# Substitutions in an antibody against ribosomal protein bL12

The target was the large ribosomal subunit protein bL12 from Parabacteroides distasonis, and the binder was an antibody Fv.

Target sequence: MADLKAFAEQLVNLTVKEVSELATILKEEYGIEPAAAAVAVAGPAAGGAAAAAEEKTSFDVVLKAAGANKLAIVKLVKELTGLGLKEAKDMVDSAPSAIKEGIAKADAEAMKKQLEEAGAEVELK

Starting antibody: VH: QVQLVQSGAEVKKPGASVKVSCKAFGYSPTGRQMHWVRQAPGQGLEWVGNINTLFGTTNYAQKFQGRVTMTRDTSISTAYMELSRLRSDDTAVYYCARELDYELDEWIWGQGTMVTVSS VL: DIQMTQSPSSVSASVGDRVTIACRASESIEDGLNWYQQRPGKAPQLLIYAASNLASGVPSRFSGSGSGTDFTLTINSLQPEDFATYYCQQEFDTRITFGGGTKLEIK

Backbone model:
């Protein structure tokens, strides 16, 4: 406990270069990287020359199917939604079901990626 | 691997508020819940609530409704718990915790923040 | 909120003993129950999830059983490192609750 306060004081006094070196050490020795917007879809707005096209800014994340590892999907849905186990199981069992509604494109794509990496079939609407 | 570092100990008077921070270091998938759990000296664990770090959606234990506010700032990977109208029985260590691997159902815990409420 | 009642609140036992701890929910939580171990001055650590599944790295002398409202944690052949406080916790409902804890002390 006492060592944590000393550590916190050292941390806030680091220079920019020292912070950068610490980030490298964390990555290389512990596998820890800064929480970047890894799901940023900055490129998709390379929208066509057709300026009149209205871009959709709000998406629903729809679980189409849980795939082979239903238990893993229930656990992930529980974590992503903050719901209890009962409600998460109900959502997965009632697929196709909307897991989240009316969220930003980047956030929706992040959720879709996580669910698909766990084996689910996901659609953004 | 994710690590959670909490703000330092606080001493408060009855009626005041306290705001505890919990900063996550390392890769952290978006949309994960941050839980807050407290433990009074010599007592058991008590869940205070959670917050979805992406959407800011909160759930609070009934006993804390109206006194607790949980927020987060995604730009600095930090979650906050603010407890108002403090009483002496709010004296406790306050932990933040989040699920590390959804398949293993294991949480990673912050180091705890002692909040002491006394006259 | 779902209330979780643990018994006993404390237990004295010797190395090598078998210890059983009970947890009762105020309403059915199916298998949505976890068991945690907390050593003095440490954060809690998961032992059992979904009533009966051992968490990673947990010795096989720990076991969980039950469903619905009545759950049991059993420790076979107690070891010195097992002297700690044990908590049940339900995650069946969105609002999580813990049991009151069972302190396991050396005789």
């Amino acid at each position: 406990m006492a060592d944590l306060k000393a550590f916190a004081e050292q941390l806030v006094n680091l220079t920019v270069k020292e912070v950068s070196e610490l980030a490298t050490i964390l990555k290389e020795e512990y596998g820890i990287e800064p929480a970047a917007a890894a799901v940023a879809v900055a490129g998709p707005a390379a929208g066509g020359a057709a300026a009149a096209a209205e871009e959709k800014t709000s998406f629903d994340v729809v679980l189409k199917a849980a795939g082979a590892n239903k238990l893993a999907i229930v656990k992930l849905v529980k974590e992503l939604t903050g719901l209890g186990l009962k409600e998460a199981k109900d959502m997965v069992d009632s697929a196709p079901s909307a897991i989240k509604e009316g969220i930003a494109k980047a956030d929706a794509e992040a959720m879709k990626k996580q669910l698909e990496e766990a084996g689910a079939e996901v659609e953004l609407k | 691997q994710v690590q959670l570092v909490q703000s330092g100990a606080e001493v408060k008077k009855p009626g005041a508020s306290v705001k505890v921070s919990c900063k996550a270091f390392g890769y952290s998938p978006t949309g994960r819940q941050m839980h807050w759990v407290r433990q009074a000296p010599g007592q058991g664990l008590e869940w205070v609530g959670n917050i979805n770090t992406l959407f800011g959606t909160t759930n609070y234990a009934q006993k804390f409704q109206g006194r607790v506010t949980m927020t987060r700032d995604t730009s600095i990977s930090t979650a906050y718990m603010e407890l108002s109208r403090l009483r002496s029985d709010d004296t406790a260590v306050y932990y933040c915790a989040r699920e590390l691997d959804y398949e293993l159902d294991e949480w990673i815990w912050g180091q705890g923040t002692m909040v002491t409420v006394s006259s | 909120d779902i209330q979780m009642t643990q018994s006993p609140s404390s237990v004295s036992a010797s190395v090598g003993d078998r210890v059983t701890i009970a947890c009762r929910a105020s309403e059915s939580i199916e298998d949505g129950l976890n068991w945690y171990q907390q050593r003095p001055g440490k954060a809690p650590q998961l032992l059992i999830y979904a009533a009966s599944n051992l968490a990673s790295g947990v010795p096989s002398r720990f076991s969980g059983s039950g469903s619905g409202t009545d759950f049991t944690l059993t420790i076979n052949s107690l070891q010195p490192e097992d002297f700690a406080t044990y908590y049940c916790q339900q995650e069946f409902d969105t609002r999580i609750t813990f049991g009151g804890g069972t302190k396991l002390e050396i005789k």

All structures and binding outcomes here were predicted from computer models, not measured. Residues are numbered sequentially along each chain, without an antibody numbering scheme.

The site was a mostly helical surface with a loop at target Gly82, Leu83 and Gly84. It mixed hydrophobic residues such as Leu76, Leu80 and Met111 with charged ones, including Lys75, Lys78, Glu79 and Lys89. The heavy chain covered the area around target Glu79 and Gln114, while the light chain met the loop and the lysines beside it. Each mutant was compared with the reference, meaning the best design up to that point.

## Heavy-chain Y27W

Heavy-chain Y27W came out about level with the starting antibody, which remained the reference. Neither aromatic side chain held a steady target contact from this CDR-H1 position. Elsewhere, contacts were both gained and lost, with no evident net benefit.

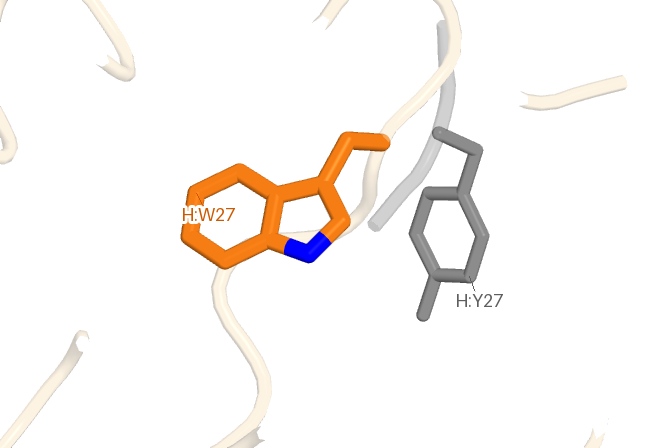
Heavy-chain Y27W, with the old binder overlaid on the new pose, the old side chain gray and the new one orange; target residues, blue in close-ups, are too distant to appear here. Dashes in these pictures mark polar contacts in a single prediction; the discussion ignores those that don't recur across predictions.

## Heavy-chain Q33D

The heavy-chain Q33D mutant was slightly inferior by the score and was set aside. In CDR-H1, Gln33 had rested against target Glu79 and Gly82 and formed hydrogen bonds with Glu79. The shorter aspartate may have fallen short of that residue's backbone, but the mutant could not be placed reliably enough to tell.

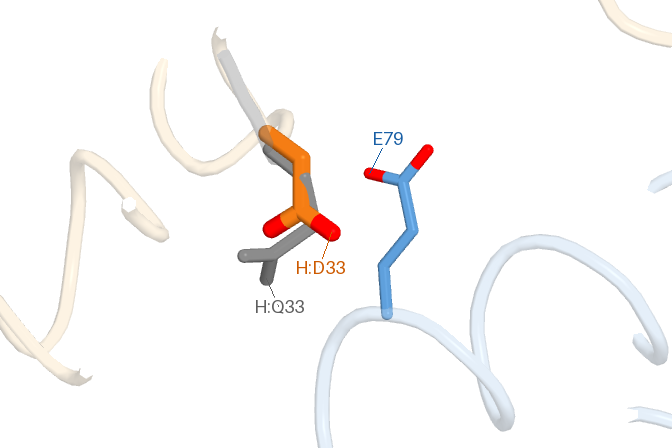
Heavy-chain Q33D beside target Glu79, with the old binder overlaid on the new pose.

## Light-chain F92L

Light-chain F92L was predicted to be damaging. Phe92, in CDR-L3, had lain against target Lys86 and made backbone-to-backbone hydrogen bonds with Leu85 and Lys86. Leucine offers the same backbone groups, so the ring may have helped position them. The mutant's own pose was uncertain.

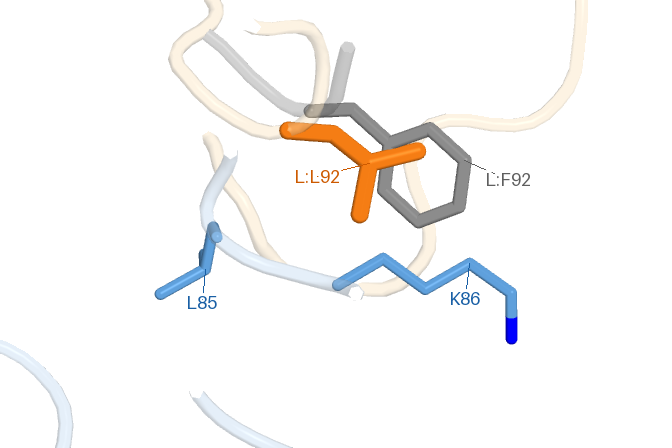
Light-chain F92L with target Leu85 and Lys86.

## Heavy-chain D101L

With heavy-chain D101L, the modelled interface improved slightly, and this mutant became the reference. Neither residue at this CDR-H3 position made steady contact with the target, so the effect was probably indirect. The pose shifted: light-chain Glu91 gained a salt bridge to target Lys75, while heavy-chain Tyr102 and Glu103 lost their contacts with that lysine.

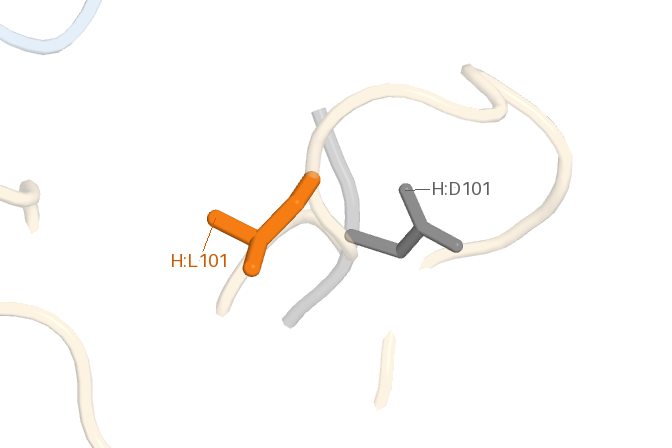
Heavy-chain D101L, with no target residue near enough to draw.

## Heavy-chain T30N/Q33R

Heavy-chain T30N/Q33R came out far behind the new reference in the prediction. In CDR-H1, the backbone of Thr30 had hydrogen-bonded to target Gln114, and Gln33 had engaged target Glu79. Arginine may have been too bulky despite its complementary charge, but no dependable pose emerged, and the two substitutions could not be judged separately.

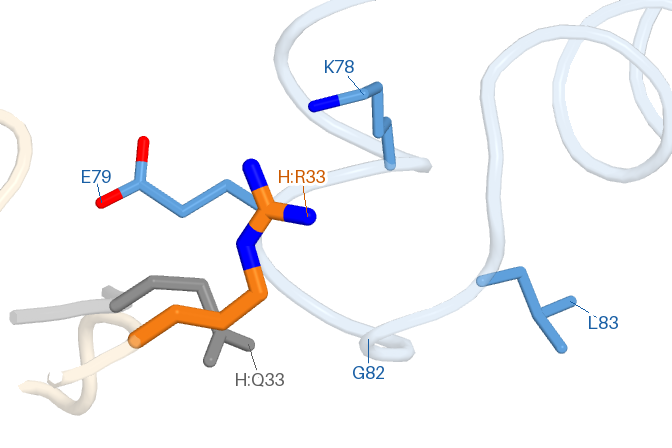
Heavy-chain Q33R among target Lys78, Glu79, Gly82 and Leu83.

## Heavy-chain E99W

Heavy-chain E99W was predicted to be tolerated, leaving the reference unchanged. Glu99, in CDR-H3, had formed a salt bridge with target Lys75 while sitting near the like charge of target Glu79. Tryptophan instead lay against both residues and Leu76, and light-chain Glu91 lost its bridge to Lys75. Added packing and reduced repulsion may have balanced the lost attraction.

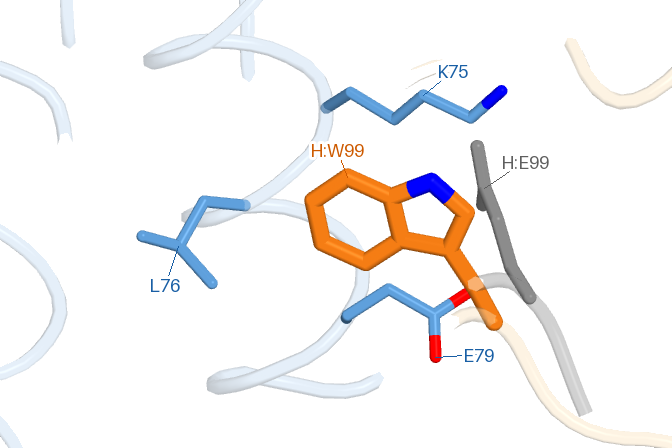
Heavy-chain E99W with target Lys75, Leu76 and Glu79, the old binder overlaid on the new pose.

## Heavy-chain P29Q

The heavy-chain P29Q mutant underperformed in silico. Pro29 had only grazed target Gln114, and the mutant had no trustworthy pose, so contacts explain little. Proline restricts backbone motion and may have helped shape CDR-H1.

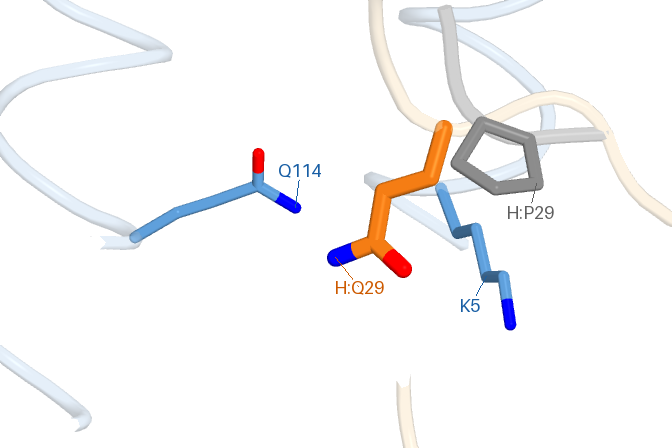
Heavy-chain P29Q with target Lys5 and Gln114, the old binder overlaid on the new pose.

## Heavy-chain Q33R/light-chain D31Y

The combination heavy-chain Q33R/light-chain D31Y was far inferior by the score. It replaced both the glutamine bonded to target Glu79 and the CDR-L1 aspartate paired with target Lys89, and the resulting placement was unreliable. Both mutants containing heavy-chain Arg33 fared very poorly, which casts suspicion on it without isolating its effect.

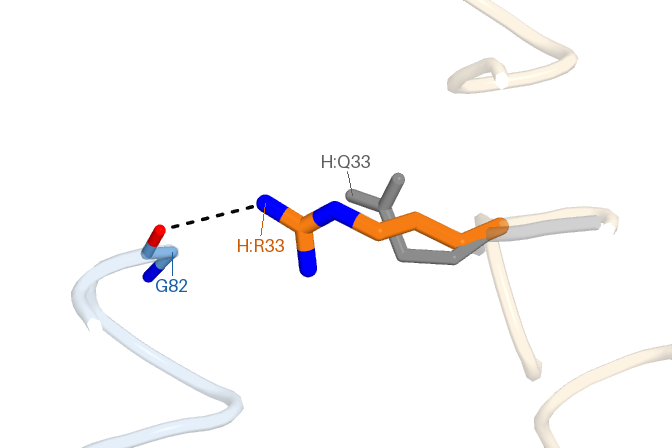
Heavy-chain Q33R near target Gly82, with the old binder overlaid on the new pose.

## Heavy-chain F55K/light-chain E91D

With heavy-chain F55K/light-chain E91D, the modelled interface deteriorated sharply. Phe55, in CDR-H2, had nestled among target Lys100, Ile103, Asp107 and Met111, while light-chain Glu91 had bridged target Lys75 and Lys78. Lysine may suit that partly hydrophobic patch poorly, and aspartate has less reach than glutamate. Either could have mattered, and the pose was too uncertain to say.

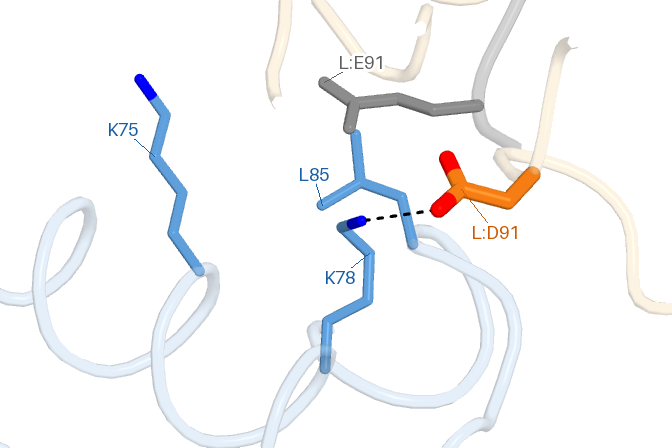
Light-chain E91D with target Lys75, Lys78 and Leu85.

## Heavy-chain G31S

Heavy-chain G31S came out behind in the prediction. Gly31, in CDR-H1, had made only glancing contact with target Glu79 and Leu80. The mutant could not be positioned with confidence, but the loop may need glycine's small size or its unusual range of backbone angles.

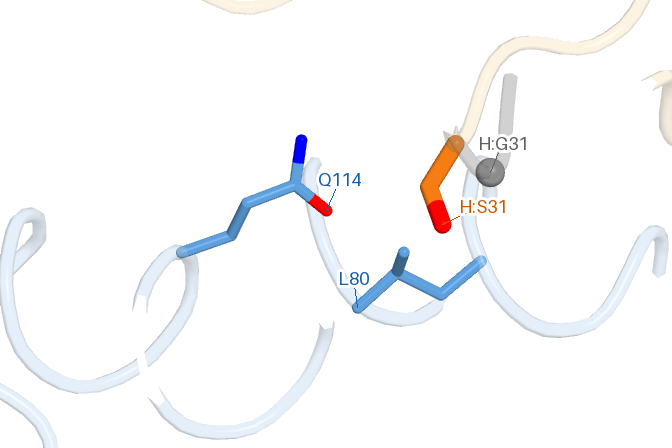
Heavy-chain G31S with target Leu80 and Gln114, the old binder overlaid on the new pose.

## Heavy-chain L104Y/light-chain Y49L

The heavy-chain L104Y/light-chain Y49L mutant underperformed the reference in silico. Neither original residue had a steady target contact. The new CDR-H3 tyrosine touched target Ala72, Leu76 and Ala118, and the new framework leucine met target Leu71. These added contacts do not explain the decline, and they show that more packing need not make a better design.

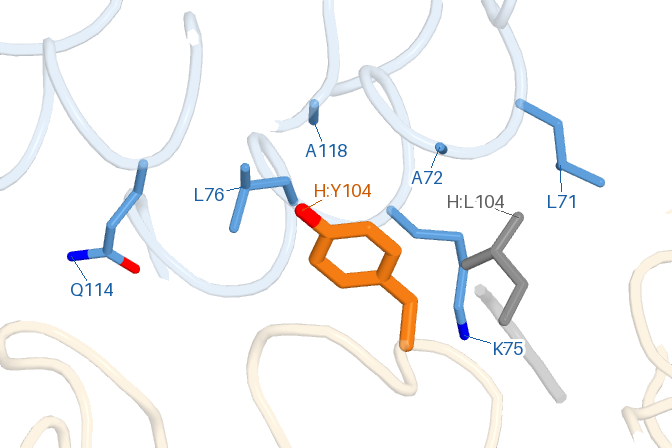
Heavy-chain L104Y with target Leu71, Ala72, Lys75, Leu76, Gln114 and Ala118.

## Light-chain D31L

Light-chain D31L was inferior by the score. Asp31 had formed a salt bridge with target Lys89, whereas leucine found no lasting partner. Neighboring light-chain Glu30 also lost its bridge to that lysine. A new hydrogen bond from heavy-chain Tyr102 to target Glu117 apparently did not make up for the lost charge pairing.

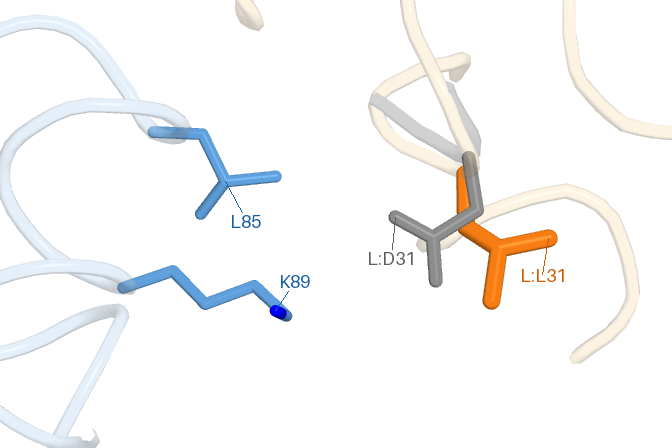
Light-chain D31L with target Leu85 and Lys89.

## Heavy-chain R32T

Heavy-chain R32T was predicted to be damaging. Arg32, in CDR-H1, had stretched along target Leu76 and Glu79 and hydrogen-bonded to Gln114. In a shifted pose, threonine hydrogen-bonded to Glu79 instead, and heavy-chain Thr30 also lost its bond to Gln114. The loss of arginine's reach or positive charge may account for the result.

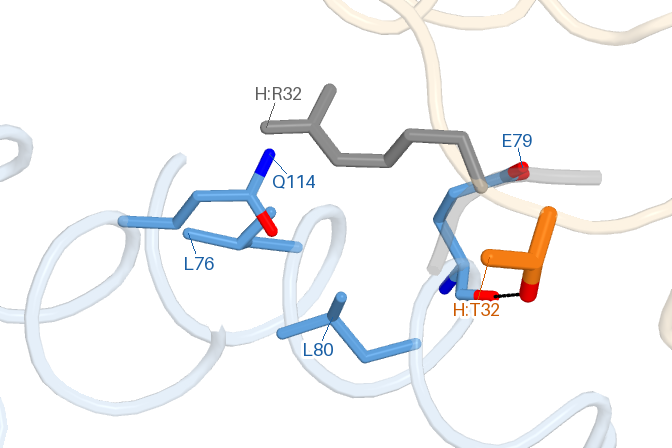
Heavy-chain R32T with target Leu76, Glu79, Leu80 and Gln114.

## Light-chain F92L with heavy-chain Leu101 in place

Tried again on the D101L reference, light-chain F92L fell far behind in the prediction. Phe92 had again lain against target Lys86, its backbone bonded to Leu85 and Lys86, and again leucine left the pose unresolved. A loss in both backgrounds suggests that hydrophobicity alone could not replace the broad, flat ring.

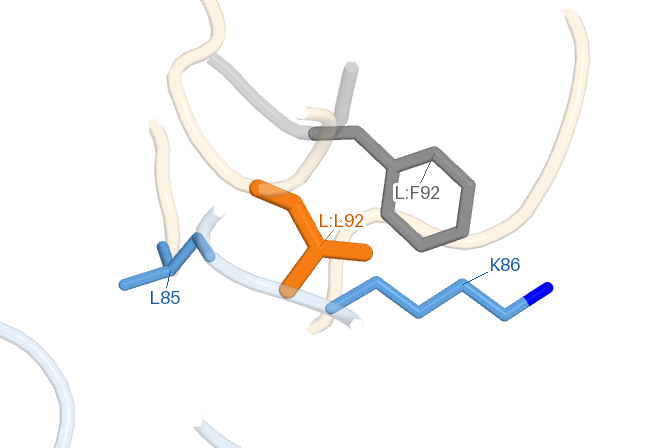
Light-chain F92L beside target Leu85 and Lys86.

## Heavy-chain Y102I

Heavy-chain Y102I was roughly equal by the score and was not kept. The CDR-H3 tyrosine had contacted target Leu76 and Ala118, whereas isoleucine met Lys75 in a shifted pose. New CDR-H1 contacts with target Thr15, Val16 and Lys17 may have offset losses that included the salt bridge from light-chain Glu91 to target Lys75.

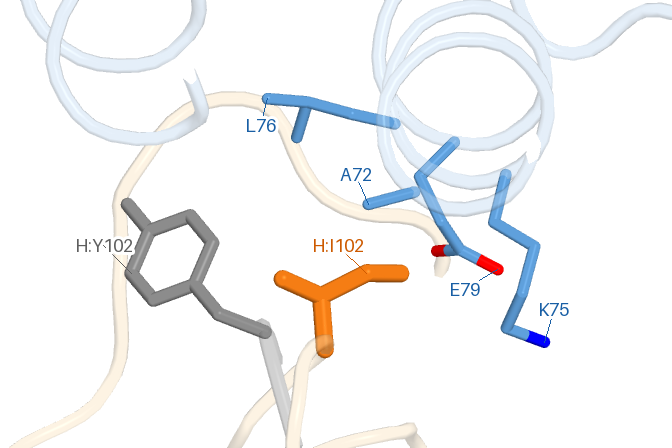
Heavy-chain Y102I with target Ala72, Lys75, Leu76 and Glu79, the old binder overlaid on the new pose.

## Heavy-chain Q33D/D105S

Heavy-chain Q33D/D105S came out far ahead in the prediction and became the reference. In CDR-H3, Asp105 had lacked a steady contact, whereas Ser105 hydrogen-bonded to target Lys75. Heavy-chain Asp33 kept a backbone hydrogen bond and packing with target Glu79 despite their like charges. As the pose shifted, heavy-chain Arg32 traded its bond to target Gln114 for a salt bridge with Glu79, and heavy-chain Tyr27 reached target Glu117.

Q33D alone had been slightly unfavorable, but in a different background, and D105S was never tried alone. The gain can therefore be assigned only to the pair.

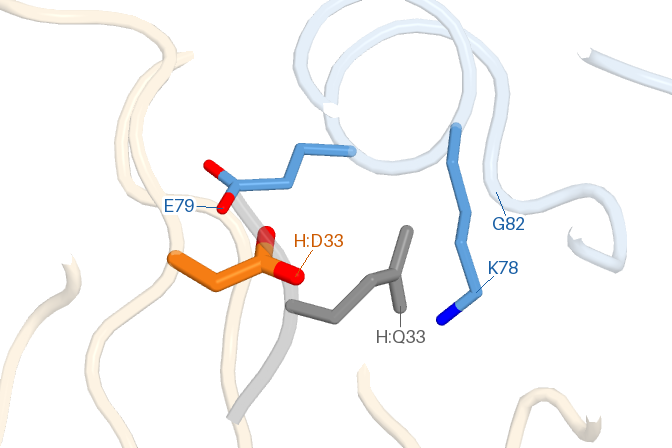
Heavy-chain Q33D with target Lys78, Glu79 and Gly82.

## Light-chain I96Y

Light-chain I96Y was predicted to be advantageous and was carried into the reference. Ile96, in CDR-L3, had made no steady target contact, but tyrosine hydrogen-bonded to target Lys78. Its longer side chain and hydroxyl probably supplied the reach and polarity that isoleucine lacked. Heavy-chain Tyr102 also gained contact with target Ala118.

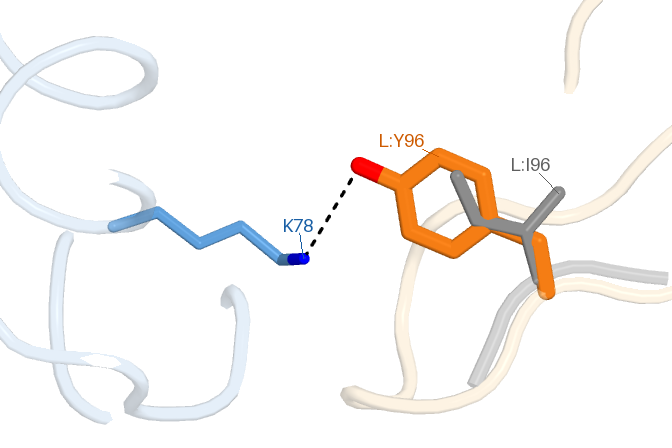
Light-chain I96Y with target Lys78.

## Heavy-chain R32L/Y102D

With heavy-chain R32L/Y102D, the modelled interface deteriorated. Heavy-chain Leu32 touched target Leu76, Glu79, Leu80 and Gln114 but could not keep arginine's salt bridge to Glu79. Heavy-chain Asp102 lost the tyrosine's hydrogen bond to target Gln114 and its contact with Ala118. Either substitution could have been responsible.

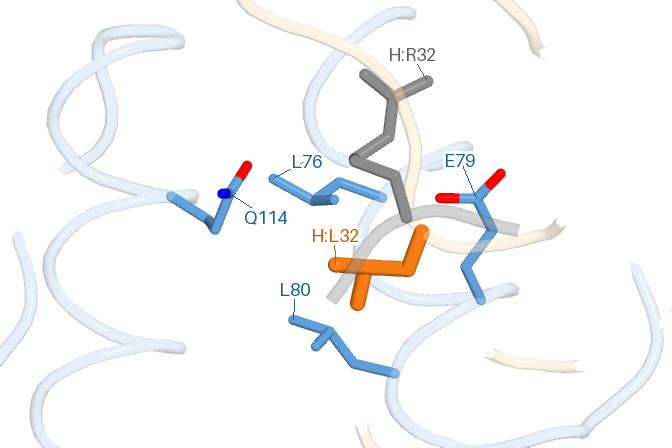
Heavy-chain R32L with target Leu76, Glu79, Leu80 and Gln114.

## The final design and what the predictions favor

The best design combined heavy-chain Q33D/D101L/D105S with light-chain I96Y. It was far superior to the start by the score, with moderate confidence in its predicted interface.

Final antibody: VH: QVQLVQSGAEVKKPGASVKVSCKAFGYSPTGRDMHWVRQAPGQGLEWVGNINTLFGTTNYAQKFQGRVTMTRDTSISTAYMELSRLRSDDTAVYYCARELLYELSEWIWGQGTMVTVSS VL: DIQMTQSPSSVSASVGDRVTIACRASESIEDGLNWYQQRPGKAPQLLIYAASNLASGVPSRFSGSGSGTDFTLTINSLQPEDFATYYCQQEFDTRYTFGGGTKLEIK

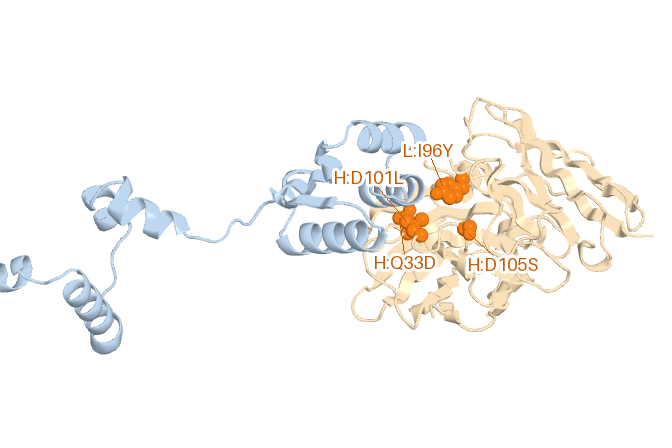
The whole final complex, with the target pale blue, the binder pale orange and side chains that differ from the start as orange spheres.

On the light chain, the predictions favor acidic or polar partners for the target's lysines: Glu30 and Asp31 for target Lys89, Glu91 for target Lys75, and Tyr96 for target Lys78. They also favor aromatic Phe92 against target Leu85 and Lys86.

On the heavy chain, they favor long, positive Arg32 opposite target Glu79, with Pro29 and Gly31 preserved nearby. Hydrophobic Leu54 and Phe55 covered the patch around target Asp107, Ala110 and Met111, although neither was tested alone. Heavy-chain Asp33 and Ser105 are best kept as a pair, even though the serine's bond to target Lys75 was not among the final contacts. Heavy-chain positions 99 and 102 each tolerated a hydrophobic replacement in an earlier background.

The predictions argue against leucine at light-chain 31 or 92, against shorter neutral residues at heavy-chain 32 and, less certainly, against arginine at heavy-chain 33. Giving up a salt bridge for extra hydrophobic packing brought no predicted gain on this surface.